The target is a LuxR C-terminal-related transcriptional regulator from an unclassified Mesorhizobium, and the sequence used here may be one domain of it. Domains of this family typically bind DNA through a helix-turn-helix.

Target sequence: MQGQLRTLYRLTPTEAAVATTIARGEGLQAVADELGISLTTARTHLQHVFEKTETRRQAGLVRLIAASGVYERQ

The binder is a 79-residue minibinder built from helices joined by short loops.

Starting binder sequence: SMKGLSKAERIKVAMNRLFMPPADGPPNPELTKLLAKLEKAKSAKAKLKVAKSKKFRKLVRKQSKEAREALREFIKALQ

The site combines a greasy patch with a strongly basic rim. On the target, Ile22, Leu28, Leu39, Leu46 and Phe50 offer nonpolar surface, Ser38 and Thr40 offer polar groups, and Arg43, Arg56 and Arg57 carry positive charge. The starting binder covers this surface mainly with its first helix, where Phe19, Met20 and Pro21 lie against the target and Asn16 hydrogen-bonds to its backbone. Glu39, on the binder's second helix, reaches the target's Ser38, Leu39 and Thr40.

Every structure described here is a model, and every change in binding is a computer's forecast that no experiment has checked. Each design below changes the template, meaning the best design at that point.

## Position 32: threonine to asparagine

The substitution is threonine 32 to asparagine, on the binder's second helix. This design is predicted to bind about as well as the template, which stays unchanged. Thr32 only grazes the target's Thr40 and Arg43, whereas Asn32 forms a hydrogen bond with Arg43. Elsewhere, the backbone hydrogen bond from the binder's Met20 to Arg43 disappears. One polar contact with Arg43 may simply be replacing another.

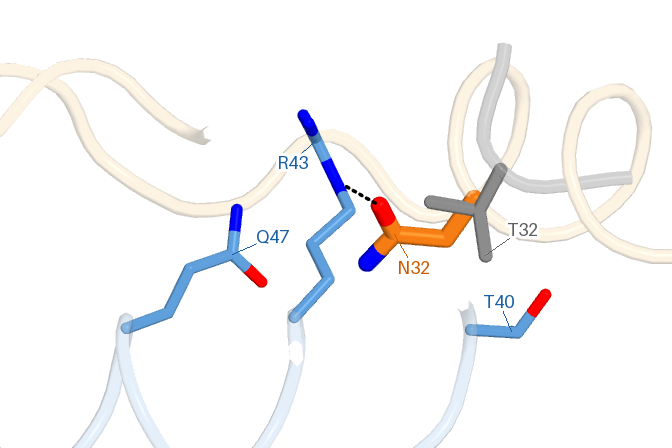
Threonine 32 to asparagine, with the old side chain in gray, the new one in orange, and the target's Thr40, Arg43 and Gln47 in blue. Throughout, dashed lines are the polar contacts of just the one model drawn; some don't hold up in repeat predictions, and the text doesn't count them.

## Position 19: phenylalanine to isoleucine

On the first helix, phenylalanine 19 becomes isoleucine. The design is predicted to bind far worse, and the template is kept. Phe19 lies against the target's Leu39 and Thr40, while its backbone hydrogen-bonds to Arg43. With Ile19, the model finds no placement it trusts, so no new contacts can be read. A likely reason is that isoleucine is smaller and lacks the flat aromatic ring, leaving this surface less well covered.

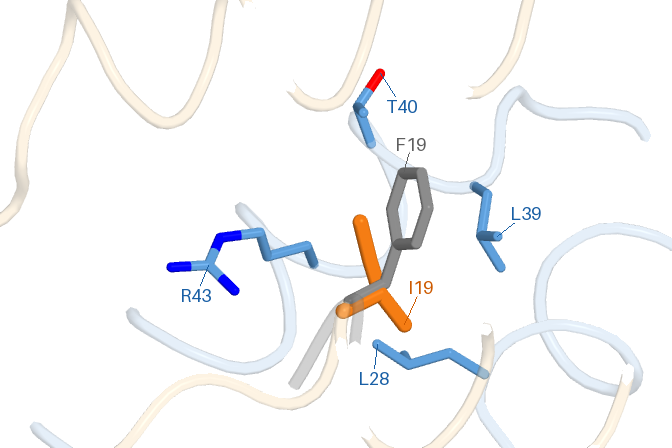
Phenylalanine 19 to isoleucine, shown with the target's Leu28, Leu39, Thr40 and Arg43.

## Position 39: glutamate to phenylalanine

Here glutamate 39, on the second helix, is replaced by phenylalanine. Binding is predicted to be far worse, so the glutamate stays in the template. Its side chain hydrogen-bonds to the target's backbone at Leu39 and Thr40 and to Thr40 itself, and it also rests against Ser38 and Leu39. The Phe39 design has no reliable modelled placement. Phenylalanine's side chain cannot hydrogen-bond as glutamate's does, which probably matters at such a polar spot.

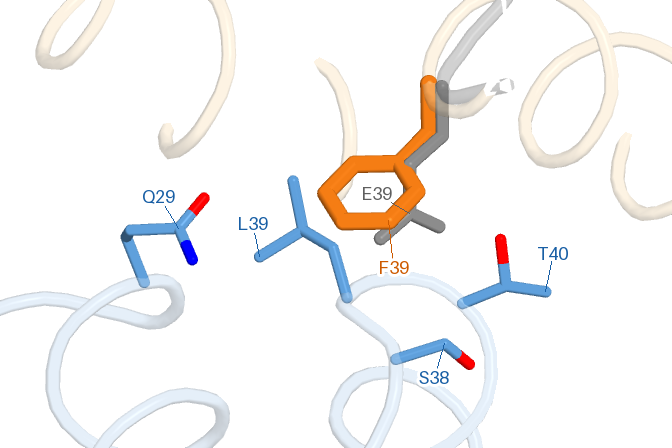
Glutamate 39 to phenylalanine, with the variant laid onto the earlier design's pose near the target's Gln29, Ser38, Leu39 and Thr40.

## Position 22: proline to threonine

The substitution is proline 22 to threonine, near the end of the first helix. This design is predicted to bind better and becomes the new template, so Thr22 is carried forward. Pro22 merely brushes the target's Arg43 and Gln47, and Thr22 makes no lasting contact of its own. The differences lie nearby: the binder's Asp24 now rests against Arg56, and its Glu66 forms a salt bridge with Arg57, although Met20 loses its backbone hydrogen bond to Arg43. The added pairing of opposite charges may help, but threonine's own contacts do not explain the gain.

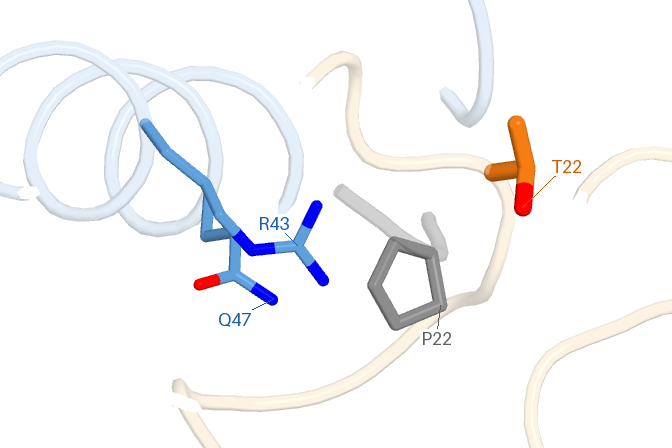
Proline 22 to threonine, shown with the target's Arg43 and Gln47.

## Position 25: glycine to alanine

In the loop after the first helix, glycine 25 becomes alanine. The design is predicted to bind better than the template and replaces it, carrying Ala25 forward alongside Thr22. Neither glycine nor alanine holds a steady contact with the target here. Instead, the binder's Ala23 now packs against Arg56 and shares a backbone-to-backbone hydrogen bond with it. Asp24 trades its packing on Arg56 for a salt bridge with Arg57. That new charge pairing is a plausible contributor, though the alanine itself shows no direct reason for the improvement.

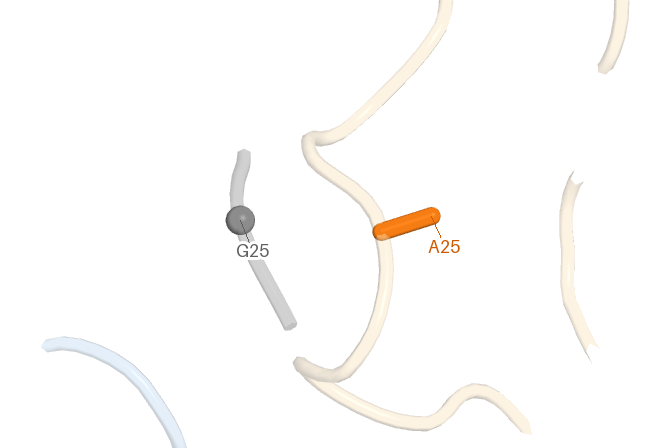
Glycine 25 to alanine, with the old binder laid onto the new pose and no target residue close enough to be drawn.

## Positions 3 and 20: lysine to glutamate, methionine to aspartate

Two substitutions come together: lysine 3 to glutamate, in the loop at the start of the chain, and methionine 20 to aspartate, on the first helix. The pair is predicted to bind far worse, and neither is kept. Position 3 has no steady target contact before or after. Met20 packs on the target's Leu46, while the side chain of Asp20 hydrogen-bonds to the backbone of Leu28. Around them, Phe19 gains packing on Arg43, Pro21 moves from Arg43 to Leu28, and Pro26 reaches Phe50, but Met15 leaves Leu39 and Asn16 loses its hydrogen bond to the backbone of Gln29. A charged side chain is a poor match for a greasy surface, which may be part of the cause, but this design alone cannot divide the loss between its two changes.

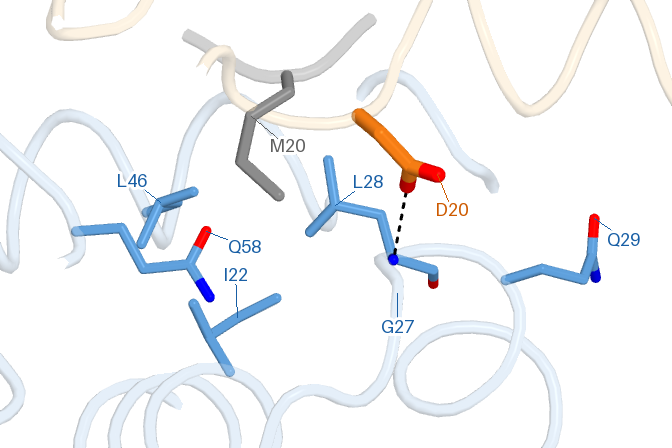
Methionine 20 to aspartate from the paired design, near the target's Ile22, Gly27, Leu28, Gln29, Leu46 and Gln58.

## Position 20: methionine to aspartate

This design makes methionine 20 to aspartate alone. It is predicted to bind far worse, and the template keeps its methionine. Met20's packing on the target's Leu46 gives way to a glancing touch on Gln58. Phe19 gains contact with Arg43, yet Asn16 loses its hydrogen bond to the backbone of Gln29, and the salt bridges from Asp24 and Glu66 to Arg57 both vanish. The likely reason is that aspartate, short and charged, cannot replace methionine's nonpolar contact. The large loss needs no help from position 3.

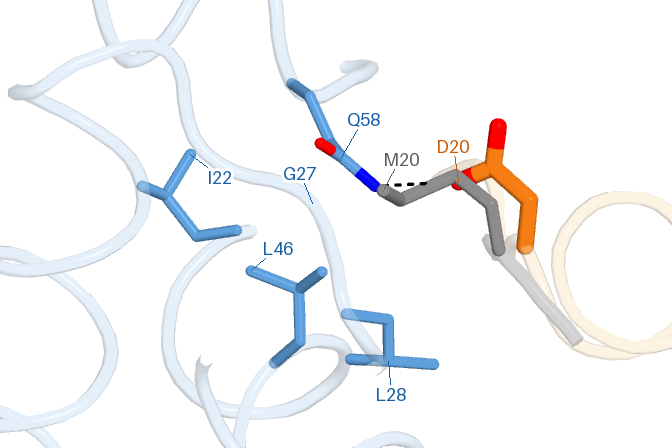
Methionine 20 to aspartate on its own, shown with the target's Ile22, Gly27, Leu28, Leu46 and Gln58.

## Positions 20 and 23: methionine to leucine, alanine to lysine

Both substitutions fall on the first helix: methionine 20 to leucine and alanine 23 to lysine. Together they are predicted to bind far worse, and the template does not change. Leu20 makes only marginal contact with the target's Leu28, Leu46 and Gln58, where Met20 packs on Leu46. Lys23 loses Ala23's packing on Arg56 and their backbone-to-backbone hydrogen bond. Asp24 packs on Arg56 again but gives up its salt bridge with Arg57. Placing a positive lysine near a positive arginine may be unfavorable, but the two changes are not separated, so leucine's share remains unknown.

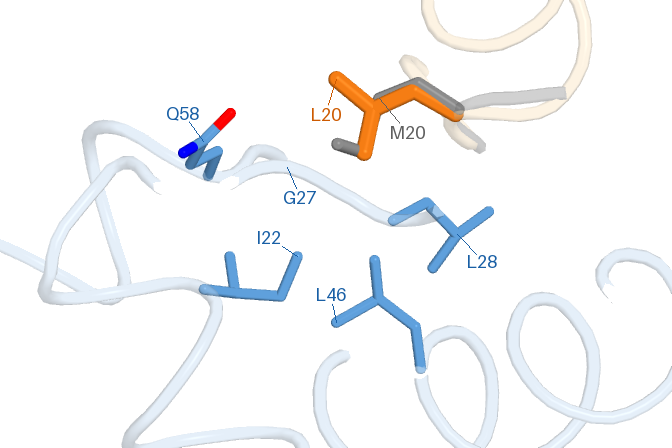
Methionine 20 to leucine, shown with the target's Ile22, Gly27, Leu28, Leu46 and Gln58.

## Position 3: lysine to glutamate

Lysine 3 to glutamate is now made by itself. The design is predicted to bind about equally well, and the template keeps Lys3. Neither side chain holds a steady contact with the target, which fits the flat result. The one difference is remote: the binder's Gln63 gains a hydrogen bond to Arg43, with no clear benefit.

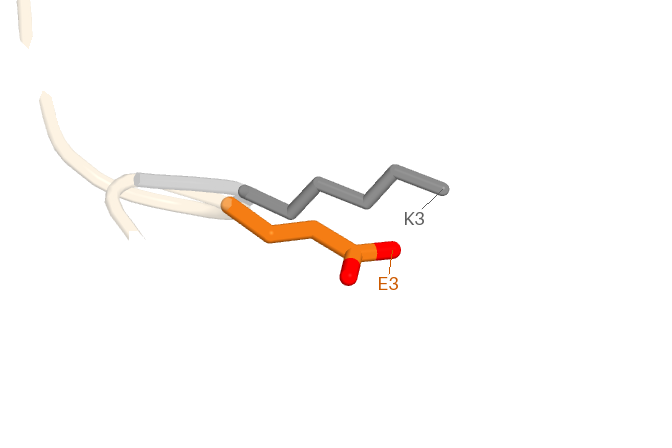
Lysine 3 to glutamate, with no target residue close enough to be drawn.

## Position 39: glutamate to methionine

Glutamate 39 is changed to methionine. This design is predicted to bind far worse, and the glutamate remains. In the template it hydrogen-bonds to Thr40 and to the target's backbone at Leu39 and Thr40. No dependable placement emerges for Met39. Methionine is similar in length to glutamate but uncharged and nonpolar, so the loss probably reflects missing polarity more than missing reach.

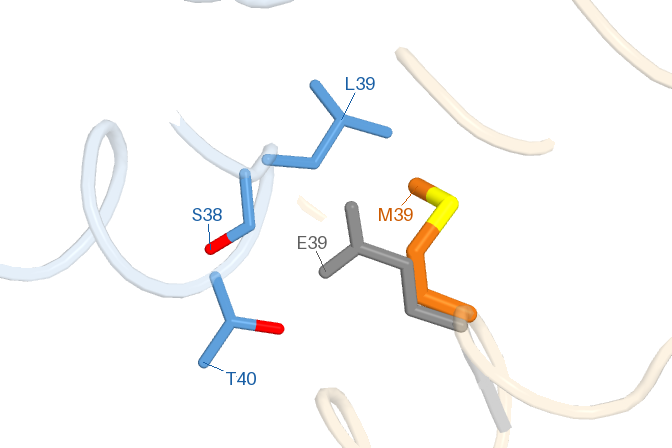
Glutamate 39 to methionine, with the variant laid onto the earlier design's pose near the target's Ser38, Leu39 and Thr40.

## Positions 39 and 66: glutamate to arginine at both

Two glutamates become arginines, at position 39 on the second helix and position 66 on the fifth. The design is predicted to bind far worse, and both glutamates stay. Glu39 supplies the hydrogen bonds to Leu39 and Thr40, while Glu66 forms a salt bridge with the target's Arg57. The model settles on no credible placement for the double variant. Reversing two negative charges beside a basic rim is a likely handicap, though the separate effects cannot be told apart.

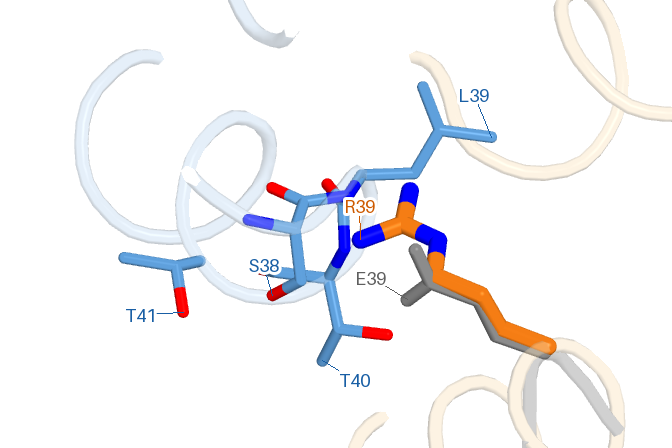
Glutamate 39 to arginine, with the variant laid onto the earlier design's pose near the target's Ser38, Leu39, Thr40 and Thr41.

## Positions 21 and 23: proline to aspartate, alanine to arginine

On the first helix, proline 21 becomes aspartate and alanine 23 becomes arginine. This pair is predicted to bind far worse, so neither enters the template. Pro21 packs against the target's Arg43, Leu46, Gln47 and Phe50, whereas Asp21 has no steady contact. Arg23 spreads over Leu46, Gln47 and Phe50, and its side chain hydrogen-bonds to the backbone of Arg56. Asn16, Phe19 and Met20 also pick up contacts, but Asp24 loses its salt bridge with Arg57. Exchanging nonpolar proline for a charged residue may hurt here, although the blame cannot be assigned to either change.

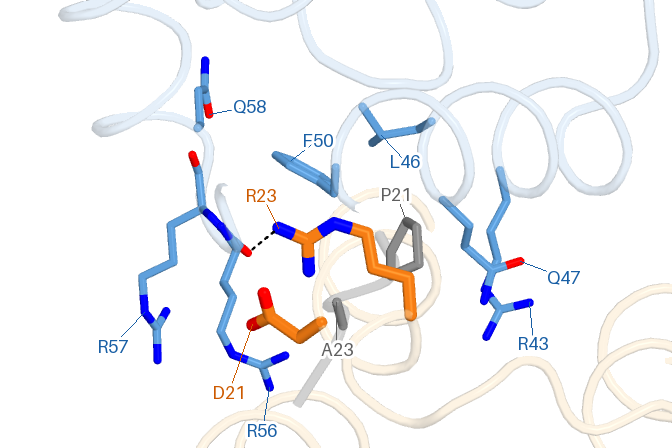
Proline 21 to aspartate and alanine 23 to arginine, with the old binder laid onto the new pose near the target's Arg43, Leu46, Gln47, Phe50, Arg56, Arg57 and Gln58.

## Position 39: glutamate to aspartate

Glutamate 39 to aspartate preserves the negative charge but shortens the side chain. The design is predicted to bind worse, and the template retains Glu39. Asp39 only skims the target's Ser38, Leu39 and Thr40, without the hydrogen bonds glutamate makes there. The shorter side chain probably falls short of these partners, which suggests that charge alone is not enough.

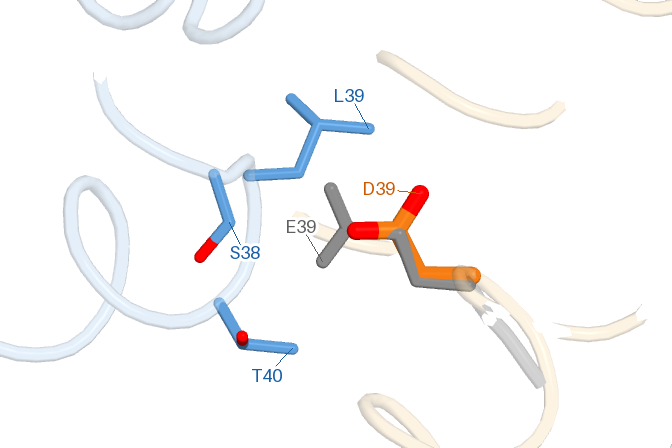
Glutamate 39 to aspartate, shown with the target's Ser38, Leu39 and Thr40.

## Position 22: threonine to phenylalanine

Threonine 22, now part of the template, is changed to phenylalanine. Binding is predicted to be far worse, and threonine stays. Thr22 packs on the target's Arg57 in the current template, while Phe22 instead makes a backbone hydrogen bond to Arg43. Asn16 and Met20 gain contacts with Leu28, and Met20 also reaches Ile22. Against that, Phe19 loses its backbone hydrogen bond to Arg43, and Pro21 leaves Arg43 and Leu46. The much larger phenylalanine may be disturbing its neighbors' fit.

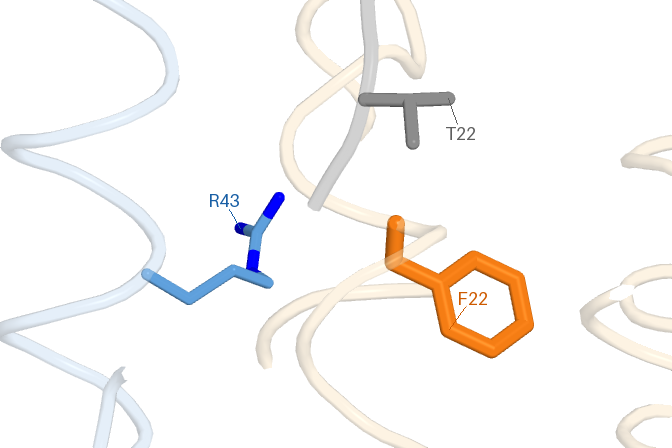
Threonine 22 to phenylalanine, with the old binder laid onto the new pose near the target's Arg43.

## Positions 21 and 35: proline to valine, leucine to isoleucine

The substitutions are proline 21 to valine, on the first helix, and leucine 35 to isoleucine, on the second. Together they are predicted to bind better, and both are carried forward in the new template. Val21 keeps none of proline's steady contacts with Arg43, Leu46, Gln47 and Phe50. Ile35 retains leucine's packing on the target's Arg43 and adds Thr40. Nearby, Asn16 packs on Leu39, Phe19 shifts from Thr40 to Arg43, and Met20 gains Leu28, while Met15 leaves Leu39 and Ala23 loses its backbone hydrogen bond with Arg56. The extra nonpolar contact may outweigh the losses, but which substitution deserves the credit is unresolved.

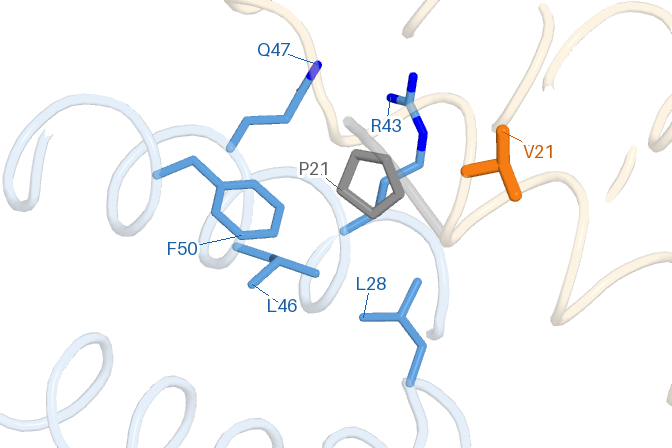
Proline 21 to valine, shown with the target's Leu28, Arg43, Leu46, Gln47 and Phe50.

## Position 25: alanine to leucine

Alanine 25, in the loop, becomes leucine. This design is predicted to bind worse, and the template keeps alanine. Ala25 now has a backbone hydrogen bond to the target's Gln47. Leu25 covers more surface, packing on Gln47, Phe50 and Glu51, and Asp24 takes up a backbone hydrogen bond to Gln47. However, Asp24 loses its packing on Arg56 and its side chain's hydrogen bond to the backbone of Arg57, and Ala23 comes away from Leu46. The bulk of leucine may cost the neighboring residues more than it adds.

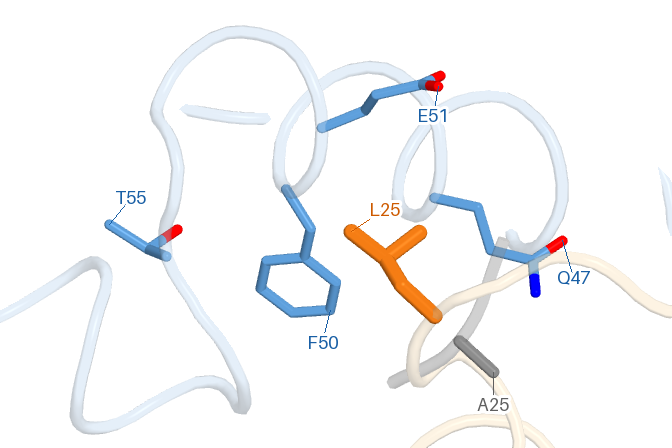
Alanine 25 to leucine, shown with the target's Gln47, Phe50, Glu51 and Thr55.

## Position 16: asparagine to phenylalanine

Asparagine 16, on the first helix, is replaced by phenylalanine. The design is predicted to bind far worse, and Asn16 is retained. Its side chain hydrogen-bonds to the target's backbone at Gln29 and packs on Leu39. Phe16 yields no pose the model can stand behind. A large side chain with no hydrogen-bonding group is probably a poor substitute for a compact polar one.

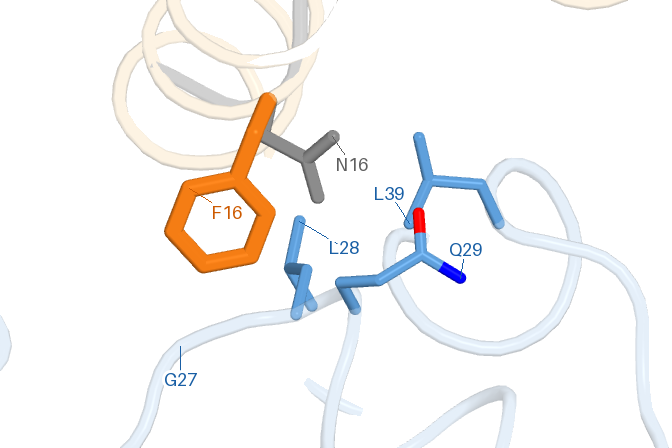
Asparagine 16 to phenylalanine, with the variant laid onto the earlier design's pose near the target's Gly27, Leu28, Gln29 and Leu39.

## Position 27: proline to arginine

Proline 27, in the loop between the first two helices, becomes arginine. This design is predicted to bind far worse, and the template keeps proline. Pro27 packs on the target's Gln47. Arg27 does so too, and adds packing and a hydrogen bond with His48 and a salt bridge with Glu51. Met15 and Phe19 also gain packing, on Leu39 and Thr40. Yet Asp24 loses its salt bridge with Arg56, and Ala25 its backbone hydrogen bond to Gln47. Those losses may matter, but the contacts do not fully explain so large a drop.

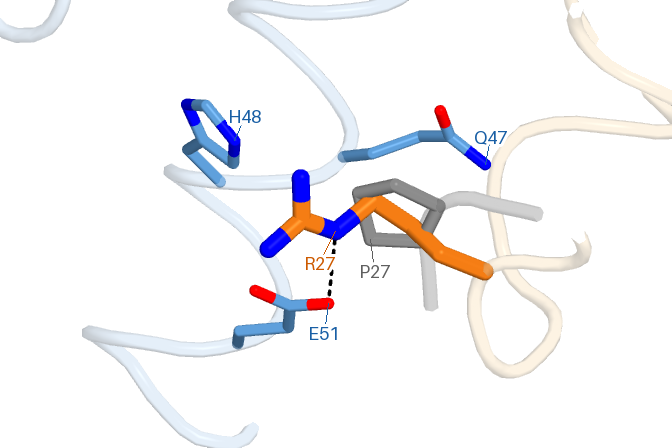
Proline 27 to arginine, shown with the target's Gln47, His48 and Glu51.

## The best design

The best design carries four substitutions: proline 21 to valine, proline 22 to threonine, glycine 25 to alanine and leucine 35 to isoleucine. It is predicted to bind far better than the starting binder, with a confidently modelled interface.

Best binder sequence: SMKGLSKAERIKVAMNRLFMVTADAPPNPELTKLIAKLEKAKSAKAKLKVAKSKKFRKLVRKQSKEAREALREFIKALQ

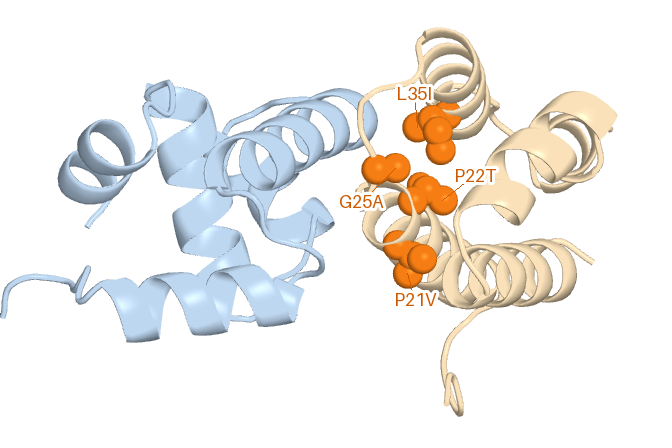
The whole complex, with the target in pale blue, the binder in pale orange, and the side chains that differ from the starting design as orange spheres.

## What this target wants from a binder

The predictions favor a first helix that matches each part of the surface in kind. Position 16 suits a compact polar residue: asparagine reaches the target's backbone at Gln29, and phenylalanine fares far worse. Position 19 favors aromatic phenylalanine over isoleucine, against Leu39 and Arg43. Position 20 calls for a flexible nonpolar side chain among Ile22, Leu28 and Leu46. Methionine serves there and aspartate does not, while leucine was tried only alongside lysine 23.

On the second helix, glutamate 39 is the clearest requirement. Phenylalanine, methionine and the shorter aspartate are all predicted to be worse, as is arginine in a paired change, so both acidity and length appear to matter. Isoleucine 35 offers nonpolar cover for Thr40 and Arg43, but its benefit is known only together with valine 21.

Where the first helix runs into the loop, modest side chains do best: threonine at 22 over proline or phenylalanine, and alanine at 25 over glycine or leucine. Proline 27 is preferred to arginine. Acidic residues at 24 and 66 suit the basic Arg56 and Arg57, although neither position has been tested alone. Positions 3 and 32 tolerate the changes tried and offer little leverage.

What to avoid is charge against the greasy patch, bulk near the loop, and added positive charge close to the target's arginines, though that last caution rests partly on paired changes. New contacts are also no guarantee: leucine 25 and arginine 27 both gain them and are still predicted to bind worse.